# Mutants of an antibody Fv modelled against SecB

The target was the protein-export protein SecB.

Target sequence: MSENETPVENAEQEANQQPQAGFAMEKVYVKDASFESPNSPIVFTKAWQPKVKMDLNTKHTVIESEVHEVAVTITLTVSVEDMTAYIVEVQQAGIFRIVGLEGVQYHHAVGAVCPNLLFPYLRESIDNIVVKGGFQPVMLAPINFDAMFAQAMAKKQQQEQEAASAEAAESTVQ

Starting Fv, numbered sequentially along each chain: VH: EVQLVESGGGLVQPGGSLRLSCAASGFDVEVDFIHWVRQAPGKGLEWVAYIWPALLFLSYADSVKGRFTISADTSKNTAYLQMNSLRAEDTAVYYCAREDDIDYTGLAYWGQGTLVTVSS VL: DIQMTQSPSSLSASVGDRVTITCRASQSIDNYFAWYQQKPGKAPKLLIYSADKLQSGVPSRFSGSRSGTDFTLTISSLQPEDFATYYCQQGYYTPWTFGQGTKVEIK

Computed backbone of the complex, before any changes:
């Protein structure tokens, strides 16, 4: 008879059956980076009044049931006087362990929390590359992925309420 | 009334490219997930990719990574699937579908599909 | 990837029969699960969402249930329009995955 037996401790843990929620960033890396300055050196003679076009996306890949890659890609196309100064693209990725999150909490984790954690690395990488290209750093404004998530959820809720109201009105007419 | 209409399918040689469109009406694609699901002739359903345009959030099946690109133009209320480096095994009917509730599982809204045939 | 093992792969039944189709997930997926019906040349039609909830416009003879990682679609009294292929699907993690399908044929 054993008082500190693993079977008793294991039975209590198994009987609990509640998933333990967990979230950890296990690795951060640049997955892809590119820079081109197609109009150097002529572009350096122009007055620096840049127009900046930013494209952003987040790519999510499940590697194993608890192991996720989230990669944020920003592409900046910067022009002066209708001439392209540079195009820079960085894909900043991380490996995240995500356990016990489902539904809205899961989507918030991968869609907002992960990108928020990666964005400072991405911003720094973009500015470093741009400076090496001979241009002033962009100093991207913070992107609040939590606010983007909250706004998306609010718009979605409004759309659902409008659809429910239209459906109810349609049924009443009949 | 929610509608999804696929277009852009056709016959293409291996290594070629096609762009599929999913024109949506009756809802705003920005706030929902738009999925592509394909079905090879006589076979089952295979999920390909999705996009959540509001967060520019997307994911791909391993079988299409690096070859396919999903995108959306919210001003046209349309999602796209750019298919490059096409292979014979990409031959399928391609459906777009709407996921309208992230708390619930089920694609209630499907287009009628567009056929892509990849053969020499 | 989460594997969805569907059985049987086909069955023959008569009008009025009670039909049961099962699907097993390779891991816990909670209720992030759906059943679809597909007829030849048509898009899939959602029958059951979130494991056990009947989609609007679907006849009440269809029902879904869950026990752990085992999911069941039941047709209480098969009708002529129910001869089709049925697919299960998990939506817990990407890639979303479908079962291989169950073809329900007239006996």
């Amino acid at each position: 008879m054993s008082e500190n037996e693993t079977p008793v401790e294991n039975a209590e843990q198994e009987a609990n059956q509640q998933p333990q929620a967990g979230f950890a960033m296990e690795k951060v890396y640049v997955k892809d980076a590119s820079f081109e300055s197609p109009n150097s050196p002529i572009v350096f003679t122009k007055a620096w009044q840049p127009k900046v076009k930013m494209d952003l996306n987040t790519k999510h890949t499940v590697i194993e049931s608890e192991v996720h890659e989230v990669a944020v890609t920003i592409t900046l196309t910067v022009s002066v006087e209708d001439m392209t100064a540079y195009i820079v693209e960085v894909q900043q990725a991380g490996i995240f362990r995500i356990v016990g999150l489902e539904g809205v909490q899961y989507h918030h984790a991968v869609g907002a929390v992960c990108p928020n954690l990666l964005f400072p690395y991405l911003r720094e990488s973009i500015d470093n590359i741009v400076v090496k290209g001979g241009f002033q750093p962009v100093m991207l404004a913070p992107i609040n992925f939590d606010a983007m998530f909250a706004q998306a959820m609010a718009k979605k809720q409004q759309q659902e309420q409008e659809a429910a109201s239209a459906e109810a009105a349609e049924s009443t007419v009949q | 009334e929610v509608q999804l209409v696929e277009s852009g399918g056709g016959l293409v040689q291996p290594g070629g490219s096609l762009r599929l469109s999913c024109a949506a009406s009756g809802f705003d694609v920005e706030v929902d997930f738009i999925h592509w699901v394909r079905q090879a002739p006589g076979k089952g359903l295979e999920w390909v990719a999705y996009i959540w345009p509001a967060l520019l959030f997307l994911s791909y099946a391993d079988s299409v990574k690096g070859r396919f690109t999903i995108s959306a133009d919210t001003s046209k209320n349309t999602a796209y699937l750019q298919m490059n480096s096409l292979r014979a095994e990409d031959t399928a009917v391609y459906y777009c579908a709407r996921e309208d509730d992230i708390d619930y599982t089920g694609l209630a809204y499907w287009g009628q599909g567009t056929l892509v045939t990849v053969s020499s | 990837d989460i594997q969805m093992t569907q059985s049987p792969s086909s069955l023959s039944a008569s009008v009025g029969d009670r039909v049961t189709i099962t699907c097993r997930a390779s891991q816990s997926i909670d209720n992030y699960f759906a059943w679809y019906q597909q007829k030849p040349g048509k898009a899939p039609k959602l029958l059951i969402y979130s494991a056990d909830k009947l989609q609007s416009g679907v006849p009440s003879r269809f029902s879904g249930s869950r026990s752990g990682t085992d999911f069941t679609l039941t047709i209480s009294s098969l009708q002529p329009e129910d001869f089709a292929t049925y697919y299960c699907q998990q939506g817990y993690y990407t890639p979303w995955t479908f079962g291989q399908g169950t073809k329900v044929e007239i006996k």

All structures were modelled, and every statement about binding is a prediction drawn from those models, not a measurement.

## Heavy-chain F33Y

Heavy-chain Phe33, in CDR-H1, packed against target His107. Its mutation to tyrosine was predicted to be beneficial, and the mutant became the running best. Tyr33 kept the packing and added a hydrogen bond to His107, although light-chain Tyr92 stopped packing against target Glu102. The hydroxyl probably helped by giving the imidazole a polar partner without sacrificing the aromatic ring.

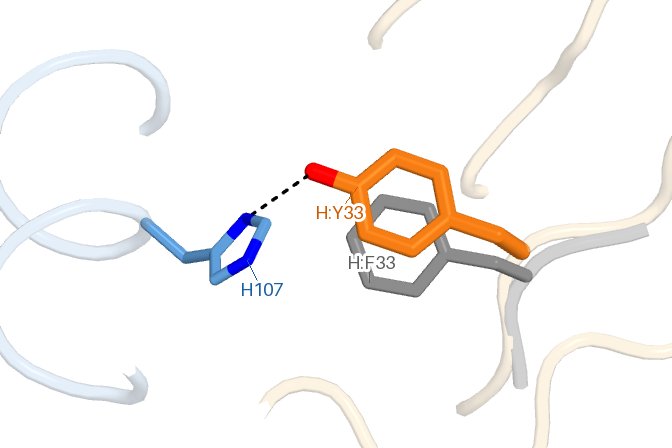
Heavy-chain F33Y beside target His107, with the old side chain in gray, the new one in orange and target residues in blue. In every panel, a dashed line is a polar contact in that particular model; some don't hold up in repeat predictions, and the text doesn't count them.

## Heavy-chain V31S and Y33T

In CDR-H1, heavy-chain Val31 lay against target Ala152, Lys155 and Lys156, while Tyr33 engaged target His107. With serine and threonine in their respective places, the mutant ranked far below the running best. No reliable binding pose emerged. Both mutations removed nonpolar surface, a plausible cost, but their effects could not be separated.

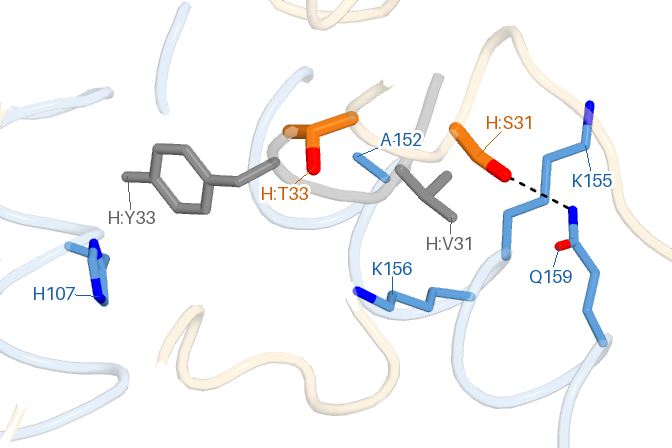
Heavy-chain V31S and Y33T with target His107, Ala152, Lys155, Lys156 and Gln159.

## Heavy-chain I102L

Heavy-chain Ile102, in CDR-H3, contacted target Val104, His107 and Met153, and its backbone hydrogen-bonded to His107. The leucine mutant outperformed the running best in silico and replaced it. Leu102 touched the same residues without the hydrogen bond, and an unfavorable approach of heavy-chain Arg98 to target Lys156 disappeared. Moving the branch point away from the backbone may have improved the fit, though the contacts did not establish a cause.

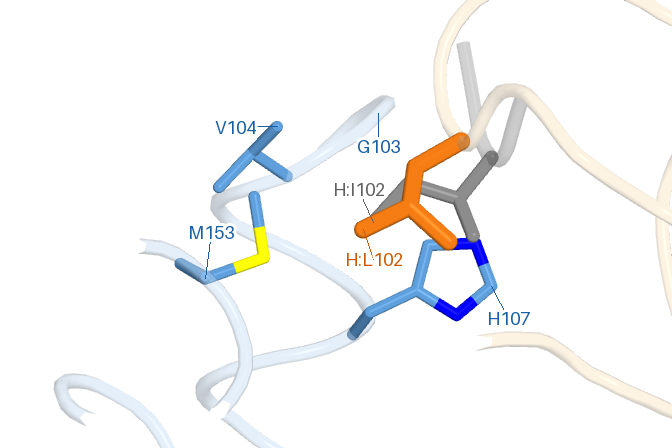
Heavy-chain I102L with target Gly103, Val104, His107 and Met153.

## Heavy-chain L102Y

Tyrosine next replaced heavy-chain Leu102, which sat among target Val104, His107 and Met153. Predicted affinity fell sharply, so leucine stayed. Tyr102 kept those partners and also reached target Phe149 and Lys156, while heavy-chain Trp52 shifted from target Met153 to His107. Despite its wider reach, the ring probably crowded a space better suited to leucine and disturbed the neighboring tryptophan.

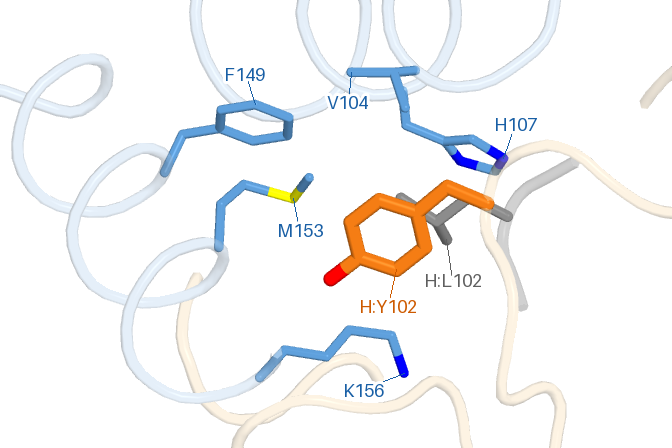
Heavy-chain L102Y with target Val104, His107, Phe149, Met153 and Lys156.

## Heavy-chain L55K

Heavy-chain Leu55, in CDR-H2, rested on Gly111, Met148 and Phe149 of the target's helices. Mutation to lysine was predicted to be strongly deleterious and was discarded. The complex could not be modelled with confidence. Burying a charged amine against this nonpolar patch would likely cost hydration with little compensation.

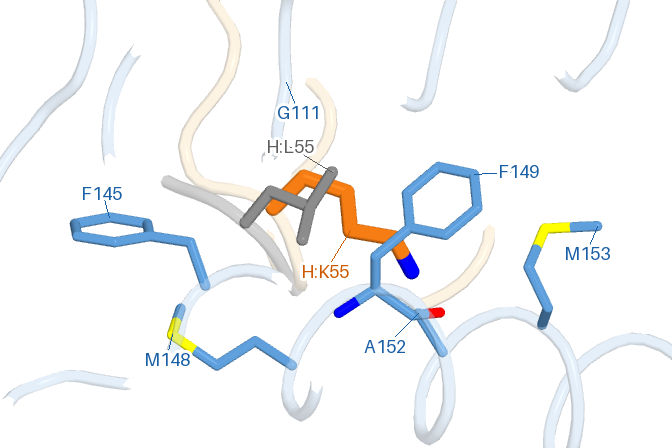
Heavy-chain L55K, overlaid on the earlier design's pose, with target Gly111, Phe145, Met148, Phe149, Ala152 and Met153.

## Heavy-chain Y50L and L55R

This CDR-H2 mutant put leucine at heavy-chain Tyr50, which hydrogen-bonded to target His60, and arginine at Leu55, which contacted target Gly111, Met148 and Phe149. It was far inferior by the score and was not retained. Again, the pose was uncertain. Arginine may have shared lysine's mismatch with the nonpolar patch, but leucine could not supply the Tyr50 hydrogen bond either, so neither mutation could be singled out.

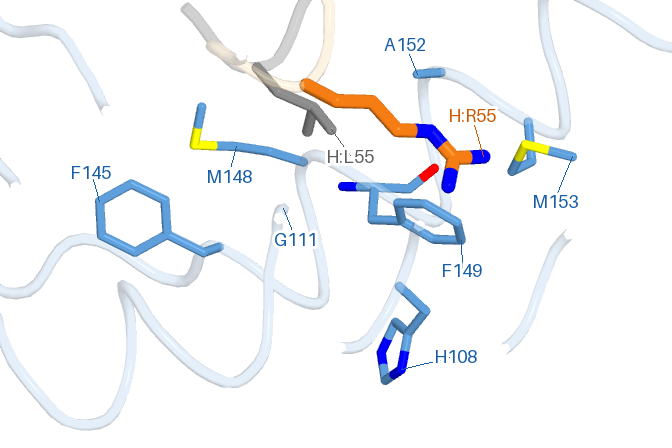
Heavy-chain L55R, superimposed on the earlier design's pose, with target His108, Gly111, Phe145, Met148, Phe149, Ala152 and Met153.

## Heavy-chain V31Q

Heavy-chain Val31, which touched target Ala152, Lys155 and Lys156, was mutated to glutamine. The mutant greatly underperformed in silico, and valine was kept. No dependable pose was obtained. Together with the serine-containing mutant, this suggested a preference for a compact hydrophobic group, which can nestle against alanine and the hydrocarbon portions of lysines.

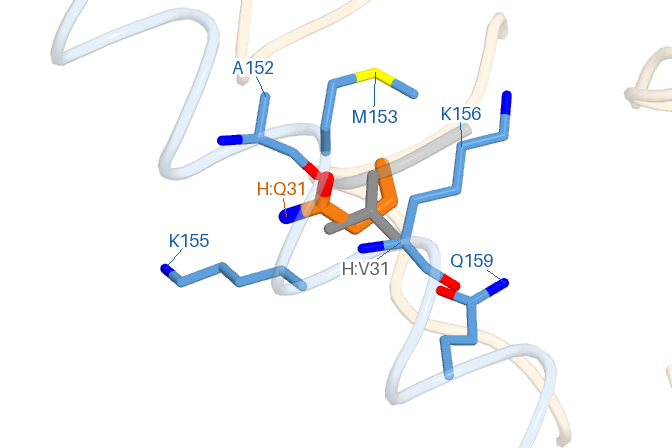
Heavy-chain V31Q with target Ala152, Met153, Lys155, Lys156 and Gln159.

## Heavy-chain L56Y

In CDR-H2, heavy-chain Leu56 packed against the target's own Leu56 and formed a backbone-to-backbone hydrogen bond with target Thr58. Tyrosine here was predicted to be neutral, leaving the running best unchanged. Tyr56 preserved both interactions and reached target Met148, while heavy-chain Leu58 lost contact with target Asn57. The site evidently had room for a ring, and the gain and loss may have offset each other.

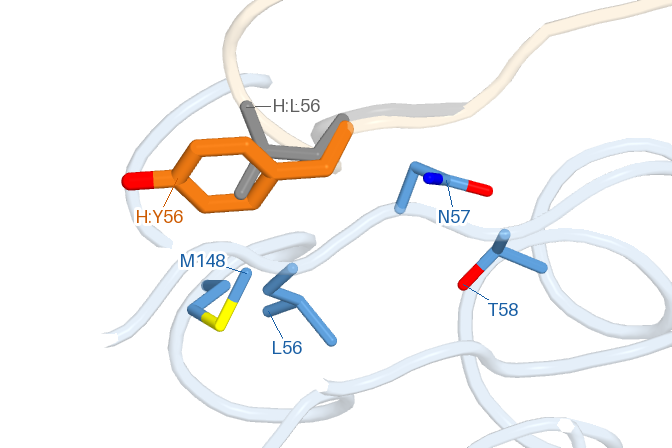
Heavy-chain L56Y with target Leu56, Asn57, Thr58 and Met148.

## Heavy-chain L58K

Heavy-chain Leu58, also in CDR-H2, ran along a target strand, packing against Asn57 and Lys59 and pairing with the backbone of Thr58 and His60. The lysine mutant ranked lower and was set aside. Its backbone hydrogen bonds survived, but the side-chain packing did not. That loss, perhaps compounded by placing a positive charge near target Lys59, was the likely cause.

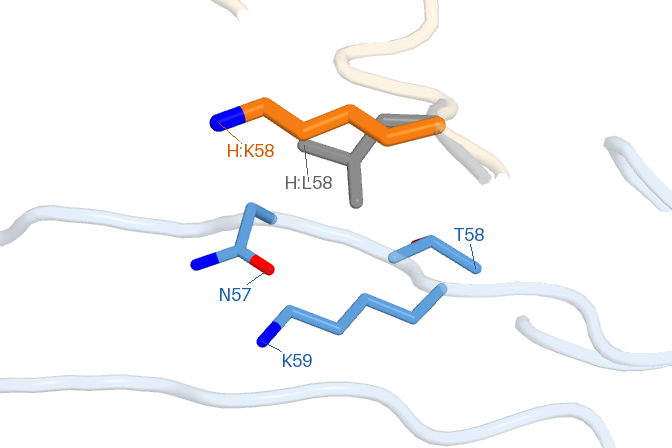
Heavy-chain L58K with target Asn57, Thr58 and Lys59.

## Heavy-chain L56F and light-chain Y93L

Phenylalanine replaced heavy-chain Leu56, the partner of target Leu56 and Thr58. Leucine simultaneously replaced light-chain Tyr93 in CDR-L3, which contacted target Val62 and Ser65 and hydrogen-bonded to the Ser65 backbone. Predicted affinity rose, and both mutations entered the running best.

Phe56 maintained the earlier interactions and added target Met148, while Leu93 kept its packing but lacked the hydrogen bond. Unlike Tyr56, Phe56 left the contact between heavy-chain Leu58 and target Asn57 intact. Better nonpolar packing at either site could have been responsible, as neither mutation was tested alone.

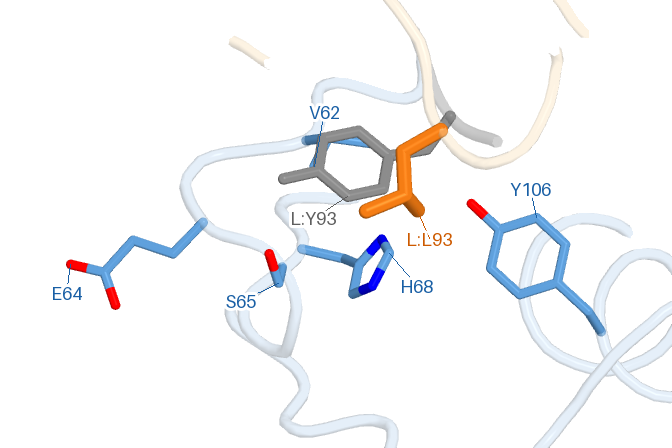
Light-chain Y93L with target Val62, Glu64, Ser65, His68 and Tyr106.

## Heavy-chain F57W

Heavy-chain Phe57, in CDR-H2, bridged target strand residues Thr58 and His60 and helix residues Val110 and Gly111. With tryptophan there, the design ranked much lower, so phenylalanine remained. Trp57 gained target His107 but lost Thr58. The larger indole probably could not sit as snugly between strand and helix.

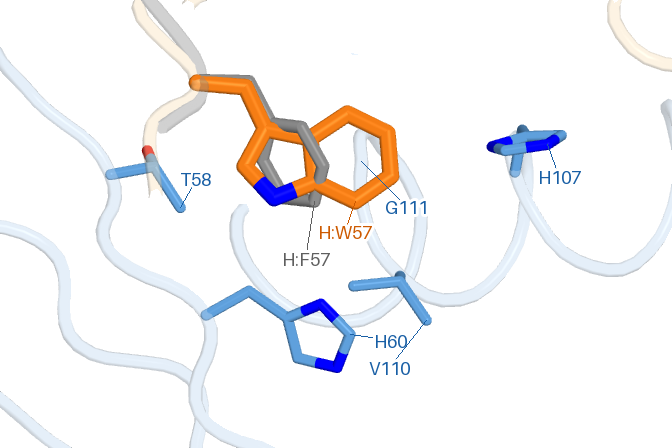
Heavy-chain F57W with target Thr58, His60, His107, Val110 and Gly111.

## Light-chain Q27S

Light-chain Gln27, in CDR-L1, hydrogen-bonded to Ser65 in a target loop. Shortening it to serine left predicted affinity about the same, and the mutation was not adopted. Ser27 made no persistent target contact. The original bond seemingly contributed little, as is common where water competes for polar groups.

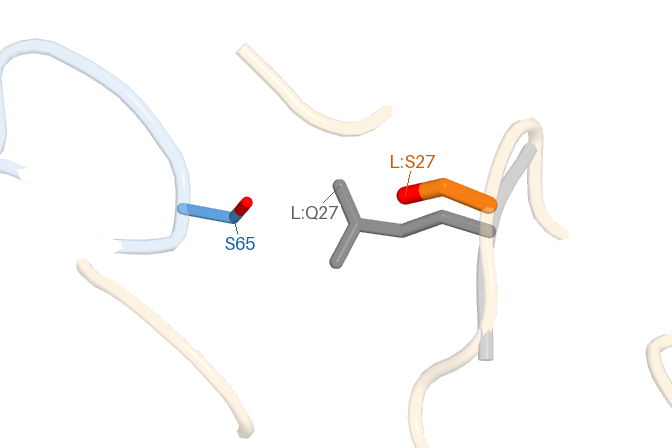
Light-chain Q27S with target Ser65.

## Heavy-chain S59W and light-chain Q27T

Heavy-chain Ser59 in CDR-H2, hydrogen-bonded to the target His60 backbone, became tryptophan, and light-chain Gln27, bonded to target Ser65, became threonine. The pair was predicted to be highly deleterious and was dropped. Trp59 only grazed His60, and Thr27 had no stable target partner. Heavy-chain Tyr60 also lost target Lys59, and heavy-chain Arg98 again approached target Lys156. Since Q27S had been neutral, bulk at position 59 was the likelier cause, although it was not isolated.

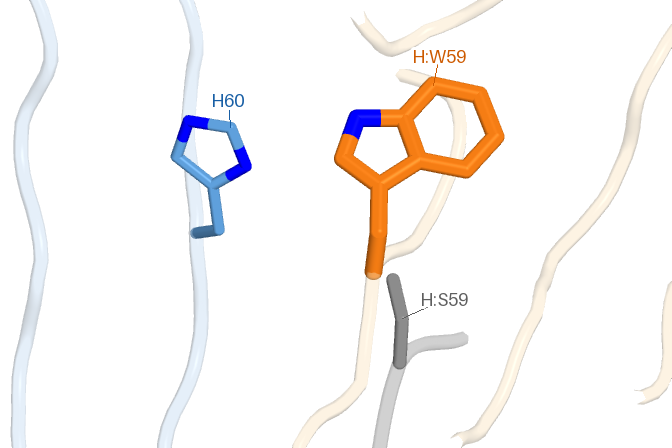
Heavy-chain S59W with target His60.

## Heavy-chain L102T and light-chain Y92W

Threonine replaced heavy-chain Leu102, which contacted target Val104, His107 and Met153, and tryptophan replaced light-chain Tyr92 in CDR-L3, which had no consistent target contact. The mutant fell far behind the running best in silico and was not kept.

Thr102 retained only Val104, and Trp92 merely brushed target Leu101 and Tyr106. Despite new packing elsewhere, hydrogen bonds from heavy-chain Tyr50 to target His60 and from heavy-chain Asp100 to target Lys156 vanished. Threonine plausibly underfilled the site, though Y92W may have contributed.

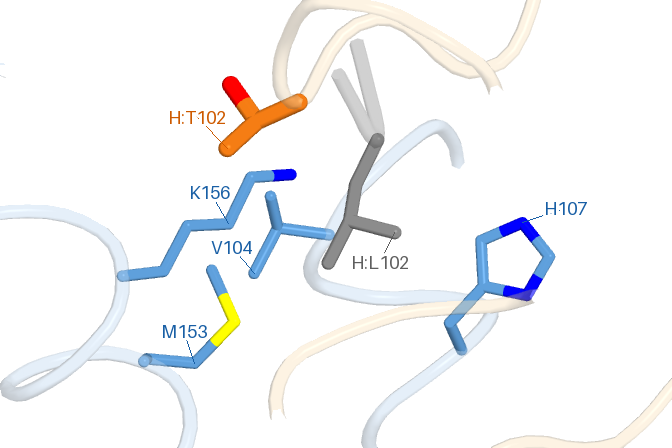
Heavy-chain L102T with target Val104, His107, Met153 and Lys156.

## The final design and the preferences of SecB

The best design combined heavy-chain F33Y, L56F and I102L with light-chain Y93L. It ranked far above the starting Fv, and its interface was predicted with confidence.

Final Fv: VH: EVQLVESGGGLVQPGGSLRLSCAASGFDVEVDYIHWVRQAPGKGLEWVAYIWPALFFLSYADSVKGRFTISADTSKNTAYLQMNSLRAEDTAVYYCAREDDLDYTGLAYWGQGTLVTVSS VL: DIQMTQSPSSLSASVGDRVTITCRASQSIDNYFAWYQQKPGKAPKLLIYSADKLQSGVPSRFSGSRSGTDFTLTISSLQPEDFATYYCQQGYLTPWTFGQGTKVEIK

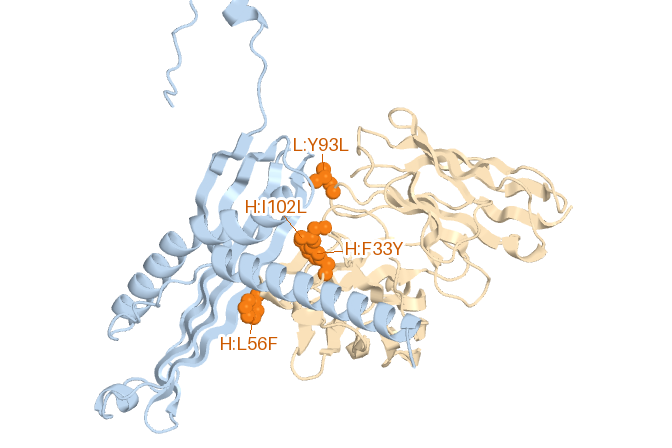
The whole final complex, with the target in pale blue, the binder in pale orange and side chains that differ from the start as orange spheres.

The predictions favored well-fitted hydrophobic heavy-chain residues against the target's helices: valine at 31, leucine at 55 and 102, and phenylalanine at 57. Heavy-chain Tyr33 offered target His107 both a ring and a hydrogen bond, while heavy-chain Glu30 and Asp32, never varied, formed salt bridges with target Lys155 and Lys156.

Along the target strand, the models favored backbone pairing through heavy-chain positions 56 and 58, with leucine at 58 and probably a small hydrogen-bonding residue at 59. Heavy-chain position 56 accommodated aromatic rings, light-chain position 93 accepted leucine, and the light-chain Gln27 hydrogen bond appeared dispensable.

They disfavored positive charge at heavy-chain positions 55 and 58, polar replacements at 31, oversized rings at 57 and 102, and probably a small polar residue at 102. Touching more of SecB did not by itself raise predicted affinity; side chains fared best when their size and polarity matched the site.